Researcher: The target is the bulb-type lectin domain of the Arabidopsis thaliana G-type lectin S-receptor-like serine/threonine-protein kinase SD1-29.

Target sequence: AINTSSPLSIRQTLSSPGGFYELGFFSPNNTQNQYVGIWFKKIVPRVVVWVANRDTPVTSSAANLTISSNGSLILLDGKQDVIWSTGKAFTSNKCHAELLDTGNFVVIDDVSGNKLWQSF

Starting nanobody, numbered sequentially rather than by an antibody scheme: QVQLQESGGGLVQPGGSLRLSCAASGFLSSFHVMYWVRQAPEKGLEWVSTIDSDGNMTYYKDSVKGRFTVSRDNAKNTLYLQMNSLKPEDAAQYYCAALRFDPRKVHQYRGQGTQVTVSS

Predicted complex (target, then binder):
């Protein structure tokens, strides 16, 4: 899971519990442009089904995906500028992001269990 | 500007069939990935099926394998989902979606959905 203490870096991936889906950074067409996406873990060649920062790639190896203190999922570049954000969740509770076996990527309020945001 | 419009939903008895269509206002052949997702009222969005740019590779959620067939007709700019042997668990709002990868941008599209209802 992704949370404030456990961001996802460019070299890391997050797998769904059943091992069917994977979330991570990828670079289409052998460019230096990096995107956060969801794909099928066992399918080669890679088939991406969702992209977070579709309008704004990152080009830094120090980029990471994390949860802000107010429950927003944010993608930071190497200079800590926000490249992409869900921008919708406001809660004082701790939150985490997880990839479900449905392929959906969700932000969950840790106290209420409510889904604050979803990728699909 | 590309828009996706789903049609073909409706009410069907268990065991029945429906064919969903997704008409694109742009060039369907330019999409690298097209897929179907669905959402039932008590569930989050879940992935159903994916088809690649040339129609040679298709992928299905396990519970629909053998019953659903995804296809595309690039000349008609239309994606299809043939749904056979429908079960109450298949009732949902069905959305078609697409991705296109350019060197500096990922284009992501999703329609407004079409309702499938399976009544006993």
């Amino acid at each position: 899971a992704i949370n404030t203490s456990s961001p996802l870096s460019i070299r890391q991936t997050l797998s769904s519990p059943g091992g069917f889906y994977e979330l991570g950074f990828f670079s289409p067409n052998n460019t230096q442009n990096q995107y956060v996406g969801i794909w099928f873990k066992k399918i080669v060649p890679r088939v991406v089904v969702w992209v977070a920062n579709r309008d704004t790639p990152v080009t830094s190896s120090a980029a990471n995906l994390t949860i802000s203190s107010n429950g927003s999922l944010i993608l930071l570049d190497g200079k800590q500028d926000v490249i992409w954000s869900t921008g919708k969740a406001f809660t004082s509770n701790k939150c985490h992001a997880e990839l479900l076996d449905t392929g959906n990527f969700v932000v969950i309020d840790d106290v209420s269990g409510n889904k604050l945001w979803q990728s699909f | 500007q590309v828009q996706l419009q789903e049609s073909g939903g409706g009410l069907v008895q268990p065991g029945g069939s429906l064919r969903l269509s997704c008409a694109a206002s742009g060039f369907l052949s330019s999409f690298h990935v097209m897929y179907w997702v669905r959402q039932a009222p008590e569930k989050g969005l879940e992935w159903v099926s994916t088809i690649d740019s040339d129609g040679n590779m298709t992928y299905y959620k396990d519970s629909v394998k053998g019953r659903f067939t995804v296809s595309r007709d690039n000349a008609k700019n239309t994606l299809y989902l043939q749904m056979n042997s429908l079960k109450p668990e298949d009732a949902a709002q069905y959305y078609c979606a697409a991705l296109r990868f350019d060197p500096r941008k990922v284009h992501q599209y999703r329609g407004q959905g079409t309702q499938v209802t399976v009544s006993s």

Modeller: All structures and effects on binding here are computed predictions, not measurements.

Researcher: What does Y35V/Y59H/P103W do to the binder?

Modeller: This mutant ranks lower than the start, which remains the baseline. Originally, CDR1 Tyr35 hydrogen-bonds to the backbone of target Val49, CDR2 Tyr59 rests on target Ile43 and Val47, and the backbone of CDR3 Pro103 bonds to target Asn33. The mutant has no reliable placement, so the responsible change is unclear.

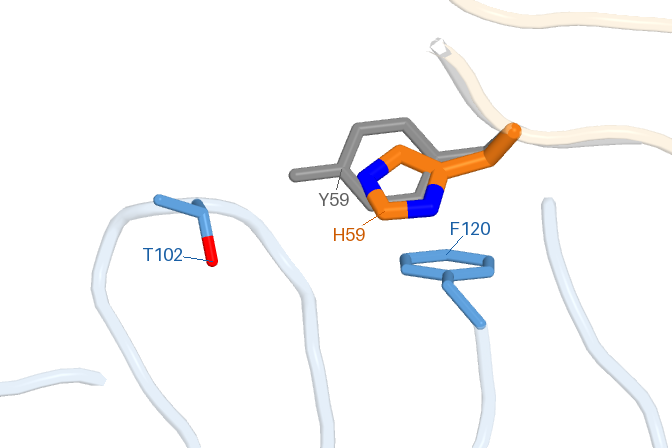
Y59H near target Thr102 and Phe120, with the old binder overlaid on the new pose, the old side chain gray, the new orange and target residues blue. Throughout, dashed lines are the polar contacts of just the one model drawn; some don't hold up in repeat predictions, and the text doesn't count them.

Researcher: What about L99Y/K105R/H107D, all in CDR3?

Modeller: It ranks about level, and the baseline stays. Binder Leu99 lies against target Val48 and Val49, Lys105 forms a salt bridge with target Asp55, and His107 has no lasting contact. The mutant's pose is too uncertain to explain the tie.

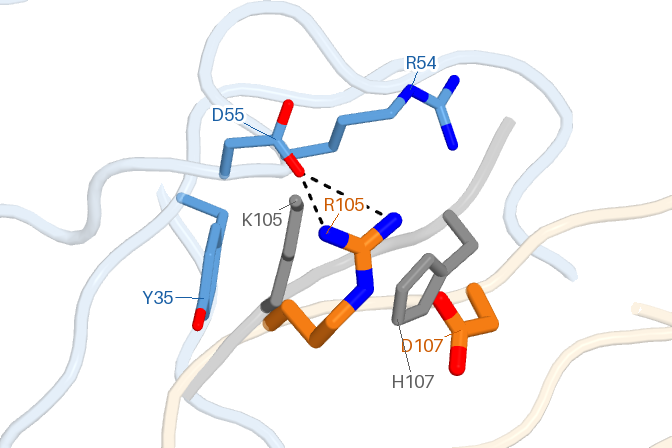
K105R/H107D beside target Tyr35, Arg54 and Asp55.

Researcher: And Y59F/K105E/Q108L?

Modeller: It underperforms in silico. Binder Tyr59 loses its hydroxyl, and Gln108 in CDR3 loses the amide that bonds to the backbone of target Val51. Glu105 reverses the charge facing target Asp55, so repulsion is plausible, though there is no dependable pose to show it.

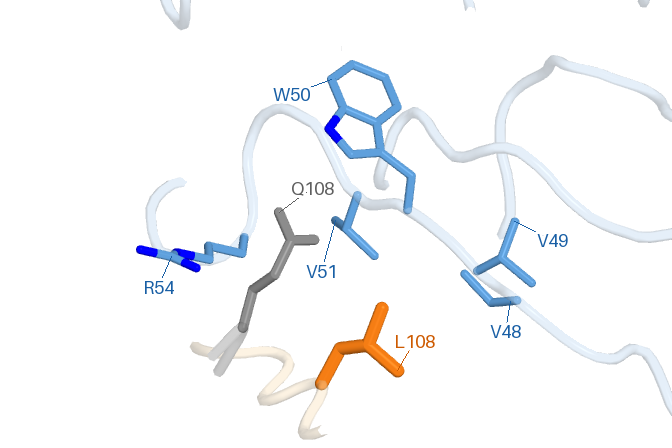
Q108L with target Val48, Val49, Trp50, Val51 and Arg54.

Researcher: How does D102Y/V106I/Q108G fare?

Modeller: It is a poorer predicted binder. In the baseline's CDR3, Asp102 only grazes target Asn29, while Val106 nestles against target Tyr35, Val51 and Arg54. Isoleucine might crowd that spot, and glycine at 108 might loosen the loop, but the new arrangement is unresolved.

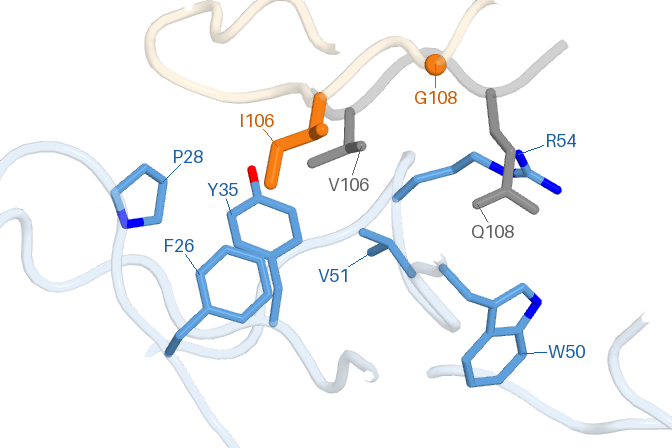
V106I/Q108G among target Tyr35, Trp50, Val51 and Arg54.

Researcher: What does Q108L do alone?

Modeller: It is predicted to boost binding and becomes the baseline. Binder Gln108 bonds to the backbone of target Val51 and leans on target Arg54; leucine instead settles against target Val48, Val49 and Trp50. Covering that nonpolar patch probably outweighs the lost hydrogen bond. Binder Tyr35 also gains a bond to the backbone of target Val48, while binder Leu99 loses touch with that residue.

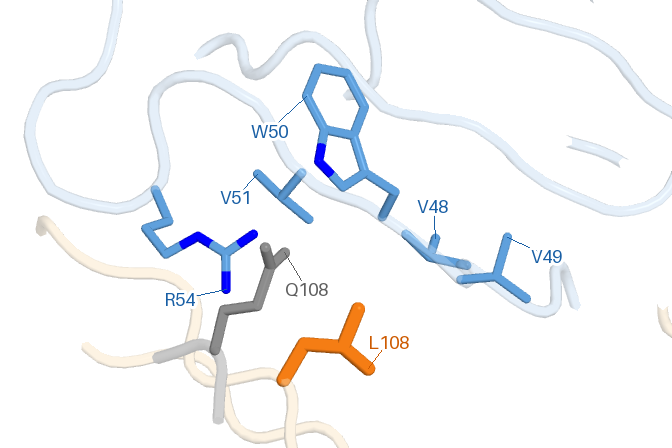
Q108L beside target Val48, Val49, Trp50, Val51 and Arg54.

Researcher: From there, what about Y59V/P103S/V106D?

Modeller: That ranks far lower. In the baseline, binder Tyr59 touches target Pro45, Pro103 bonds to target Asn33, and Val106 sits against target Tyr35 and Arg54. Burying aspartate in place of valine could be costly, but the mutant cannot be placed with confidence.

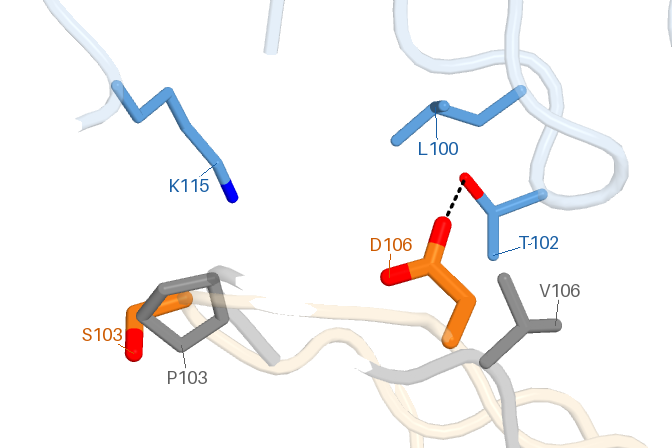
V106D/P103S with target Leu100, Thr102 and Lys115, the old binder overlaid on the new pose.

Researcher: And F101V/R104I/L108W?

Modeller: It is predicted to diminish binding sharply. In CDR3, Phe101 covers target Phe26 and Pro28, Arg104 reaches target Pro57, and Leu108 fits beside target Trp50. Valine may be too short at 101, or tryptophan too bulky at 108; without a trustworthy pose, both are guesses.

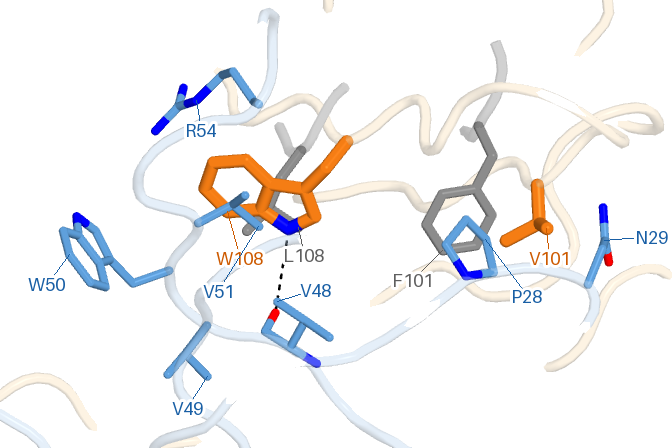
L108W/F101V with target Pro28, Asn29, Val48, Val49 and Trp50.

Researcher: What happens with Y59L/F101I/R104Y?

Modeller: This mutant outperforms the baseline in silico, and all three changes carry forward. Binder Leu59 only brushes target Val44 and Pro45. Ile101 preserves the nonpolar contact with target Phe26 and Pro28, and Tyr104 leaves target Pro57 but keeps the backbone bond to target Tyr35. The benefit may arise elsewhere: binder Tyr35 gains contact with target Val49, binder Met57 meets target Pro45, and framework Leu45 forms a backbone bond with target Thr102. No single change can take the credit.

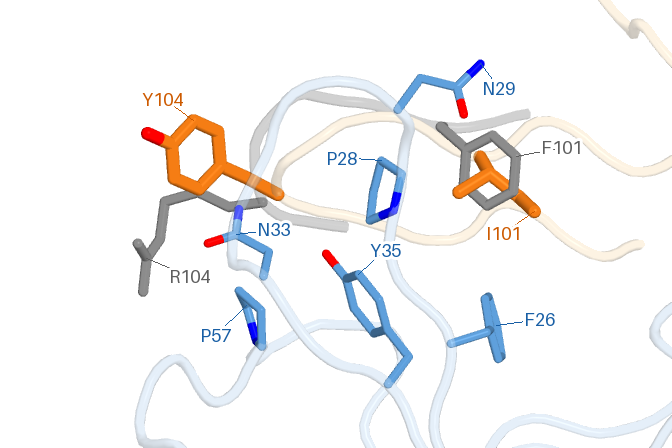
R104Y/F101I with target Phe26, Pro28, Tyr35 and Pro57.

Researcher: What about K105R alone?

Modeller: Predicted binding is essentially unchanged, so lysine stays. Either residue forms the salt bridge with target Asp55 and a backbone bond to target Tyr35, suggesting that positive charge matters more here than exact shape.

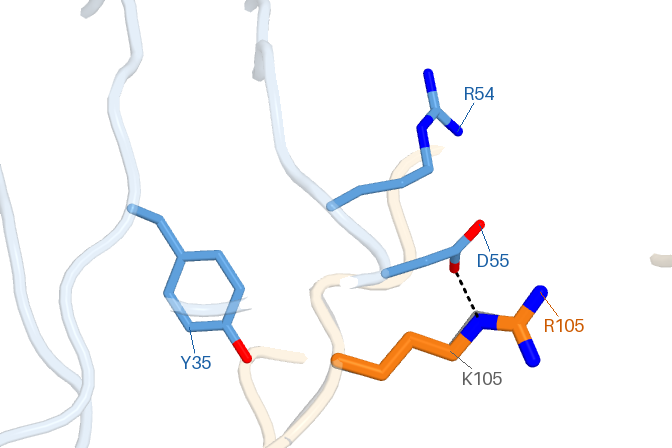
K105R beside target Tyr35, Arg54 and Asp55.

Researcher: And L59Y/Y104R/K105R?

Modeller: It ranks lower. Binder Tyr59 rests on target Pro45 and Arg104 regains target Pro57, but positions 104 and 105 lose their backbone bonds to target Tyr35. The binder's own Tyr35 also lets go of target Val48 and Val49. Since K105R alone is neutral, the two reversions are the likelier cause.

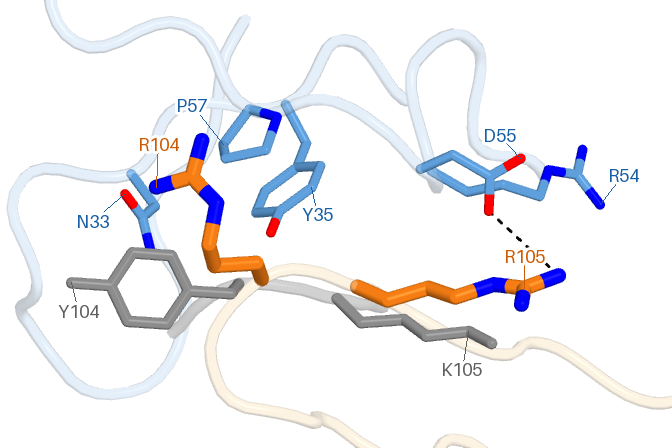
Y104R/K105R with target Asn33, Tyr35, Asp55 and Pro57.

Researcher: How does I101E/Y104S/K105R compare?

Modeller: It is a much poorer predicted binder. Glu101 hydrogen-bonds to target Thr31, Asn33 and Tyr35 but gives up isoleucine's contact with target Phe26. Binder Ser104 merely skims the surface, and positions 103 to 105 lose their backbone bonds to target Tyr35. The new polar bonds apparently fail to repay those losses and the cost of stripping water from a charge.

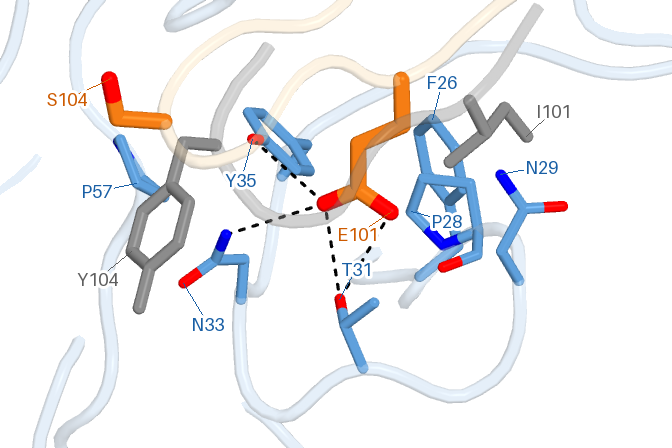
I101E/Y104S with target Phe26, Pro28, Thr31, Asn33 and Tyr35.

Researcher: What about L59Y/I101E/D102T?

Modeller: It underperforms in silico. Binder Glu101 again loses target Phe26, this time bonding to target Asn29. Tyr59 meets target Pro45, while Thr102 loses aspartate's faint contacts. Binder Tyr35 also shifts from target Val48 and Val49 to the backbone of target Arg46. An acid at 101 again looks unsuitable, though it is not isolated.

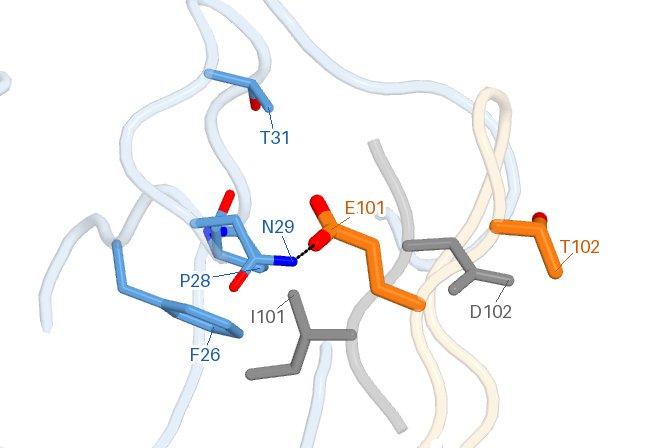
I101E/D102T near target Phe26, Pro28, Asn29 and Thr31.

Researcher: And Y104K/K105Y/L108Q?

Modeller: This one ranks far below the baseline. Binder Tyr104 contributes a backbone bond that lysine could also make. However, Tyr105 cannot form the salt bridge with target Asp55, and Gln108 removes the favorable leucine from target Val49 and Trp50. Those two changes are plausible causes, although no clear pose emerges.

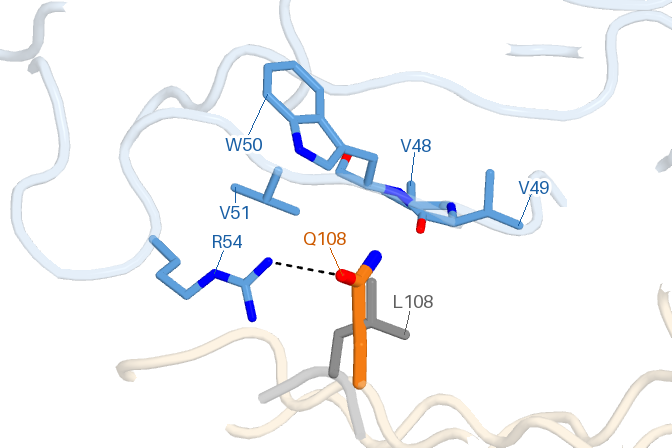
L108Q with target Val48, Val49, Trp50, Val51 and Arg54.

Researcher: What does L59M do?

Modeller: It ranks about the same, so leucine stays. Methionine lies more fully against target Val44 and Pro45. Elsewhere, the binder gains contacts with target Val47 and Val48, but its Tyr35 loses target Val49 and its Met57 loses target Pro45. The gains and losses may cancel.

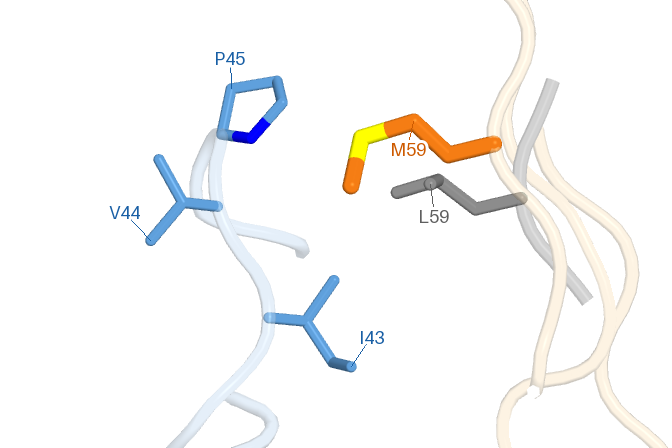
L59M beside target Ile43, Val44 and Pro45.

Researcher: How about Y35M/I101R/L108M?

Modeller: It underperforms heavily in silico. Methionine cannot reproduce the hydrogen bond from binder Tyr35 to the backbone of target Val48. Arg101 puts a charge where isoleucine meets target Phe26, and Met108 replaces the leucine beside target Trp50 with a more flexible chain. Any could hurt, and the mutant's placement is uncertain.

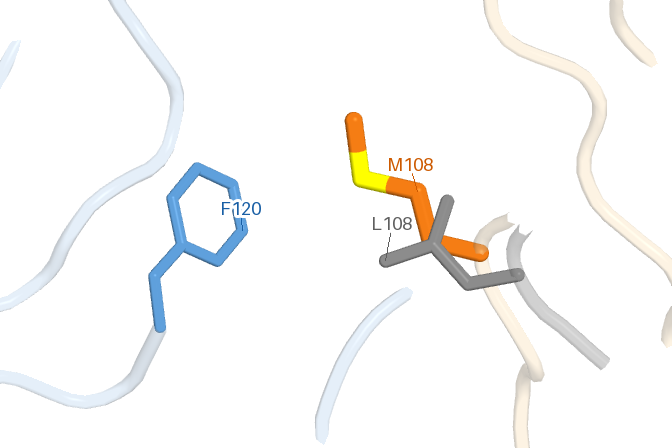
L108M with target Phe120, the old binder overlaid on the new pose.

Researcher: And Y104N alone?

Modeller: It is predicted to diminish binding. Asn104 keeps the backbone bond to target Tyr35 and adds a hydrogen bond to target Asn33. Yet binder Pro103 loses target Thr31, and framework Val37 loses target Phe40. The local contacts do not explain the drop; a shift in overall fit might.

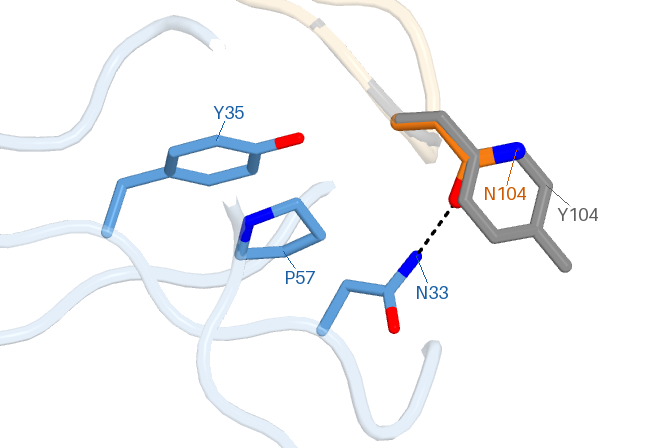
Y104N near target Asn33, Tyr35 and Pro57.

Researcher: What happens with L99F/I101L/Y104K?

Modeller: It is a better predicted binder and becomes the baseline. Phe99 keeps leucine's contact with target Val48, and Lys104 retains the backbone bond to target Tyr35. Leu101 holds target Phe26 and Pro28 while also reaching target Tyr35. Elsewhere, framework Trp47 gains target Val47 and binder Leu108 gains target Val48. Fuller nonpolar contact may explain the gain, which belongs to the three changes together.

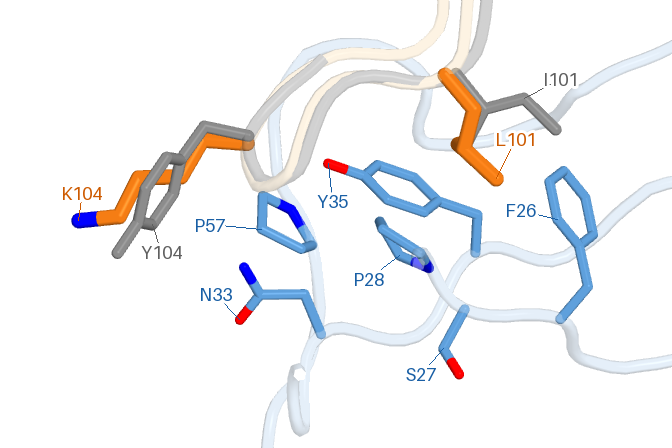
Y104K/I101L with target Phe26, Pro28, Asn33, Tyr35 and Pro57.

Researcher: What about D54N/L59Y/K105R?

Modeller: It probably ranks lower, so the baseline stands. CDR2 position 54 has no steady contact either way, Tyr59 touches target Pro45 as leucine does, and Arg105 keeps the salt bridge. Binder Phe99 moves from target Val48 to Val47, and binder Leu101 loses target Tyr35, which might account for a decline.

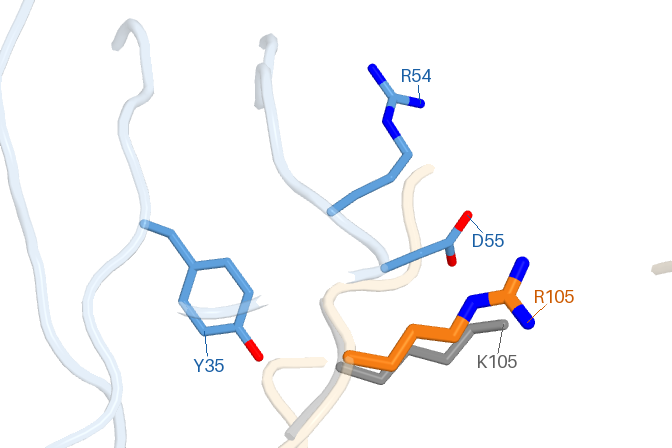
K105R with target Tyr35, Arg54 and Asp55.

Researcher: And D54N/L101D/H107S?

Modeller: It is predicted to diminish binding greatly. Binder positions 54 and 107 have no stable contact before or after, so suspicion falls on Asp101. It stays on target Pro28 and bonds to target Asn29, but abandons the rings of target Phe26 and Tyr35. Binder Pro103 and Lys104 also lose their backbone bonds to target Tyr35.

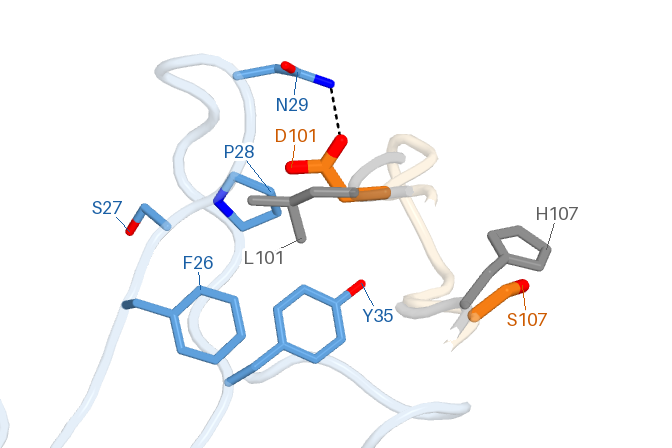
L101D/H107S with target Phe26, Pro28, Asn29 and Tyr35.

Researcher: Which design is best overall?

Modeller: The one carrying Y59L/L99F/F101L/R104K/Q108L. It ranks far higher than the start, with moderate confidence in its predicted interface.

Its sequence: QVQLQESGGGLVQPGGSLRLSCAASGFLSSFHVMYWVRQAPEKGLEWVSTIDSDGNMTLYKDSVKGRFTVSRDNAKNTLYLQMNSLKPEDAAQYYCAAFRLDPKKVHLYRGQGTQVTVSS

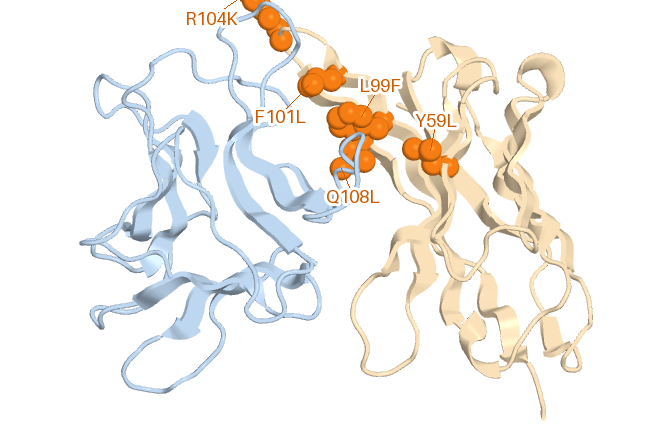
The whole final complex, with the target pale blue, the binder pale orange and side chains that differ from the start as orange spheres.

Researcher: What does this target want from a binder?

Modeller: The predictions favor a CDR3 that covers two nonpolar patches: Leu108 on target Val48, Val49 and Trp50, and leucine or isoleucine at 101 on target Phe26 and Pro28. Only Q108L shows its benefit in isolation. The best design also sets Phe99 on target Val48 and keeps the compact Val106 against target Tyr35, Val51 and Arg54.

They also favor lysine or arginine at 105, facing target Asp55, and backbone bonds from binder positions 103 to 105 to target Tyr35. Tyrosine and lysine at 104 both appear in improved designs. Outside CDR3, binder Tyr35 meets target Val47, framework Val37, Leu45 and Trp47 gather around target Phe40, and leucine or methionine serves at 59 near target Pro45.

The predictions argue against asparagine at 104 and, from combined changes, against a charge at 101, an acid at 106, losing the positive charge at 105 or replacing binder Tyr35. They repeatedly disfavor mutants that gain hydrogen bonds while giving up nonpolar contact.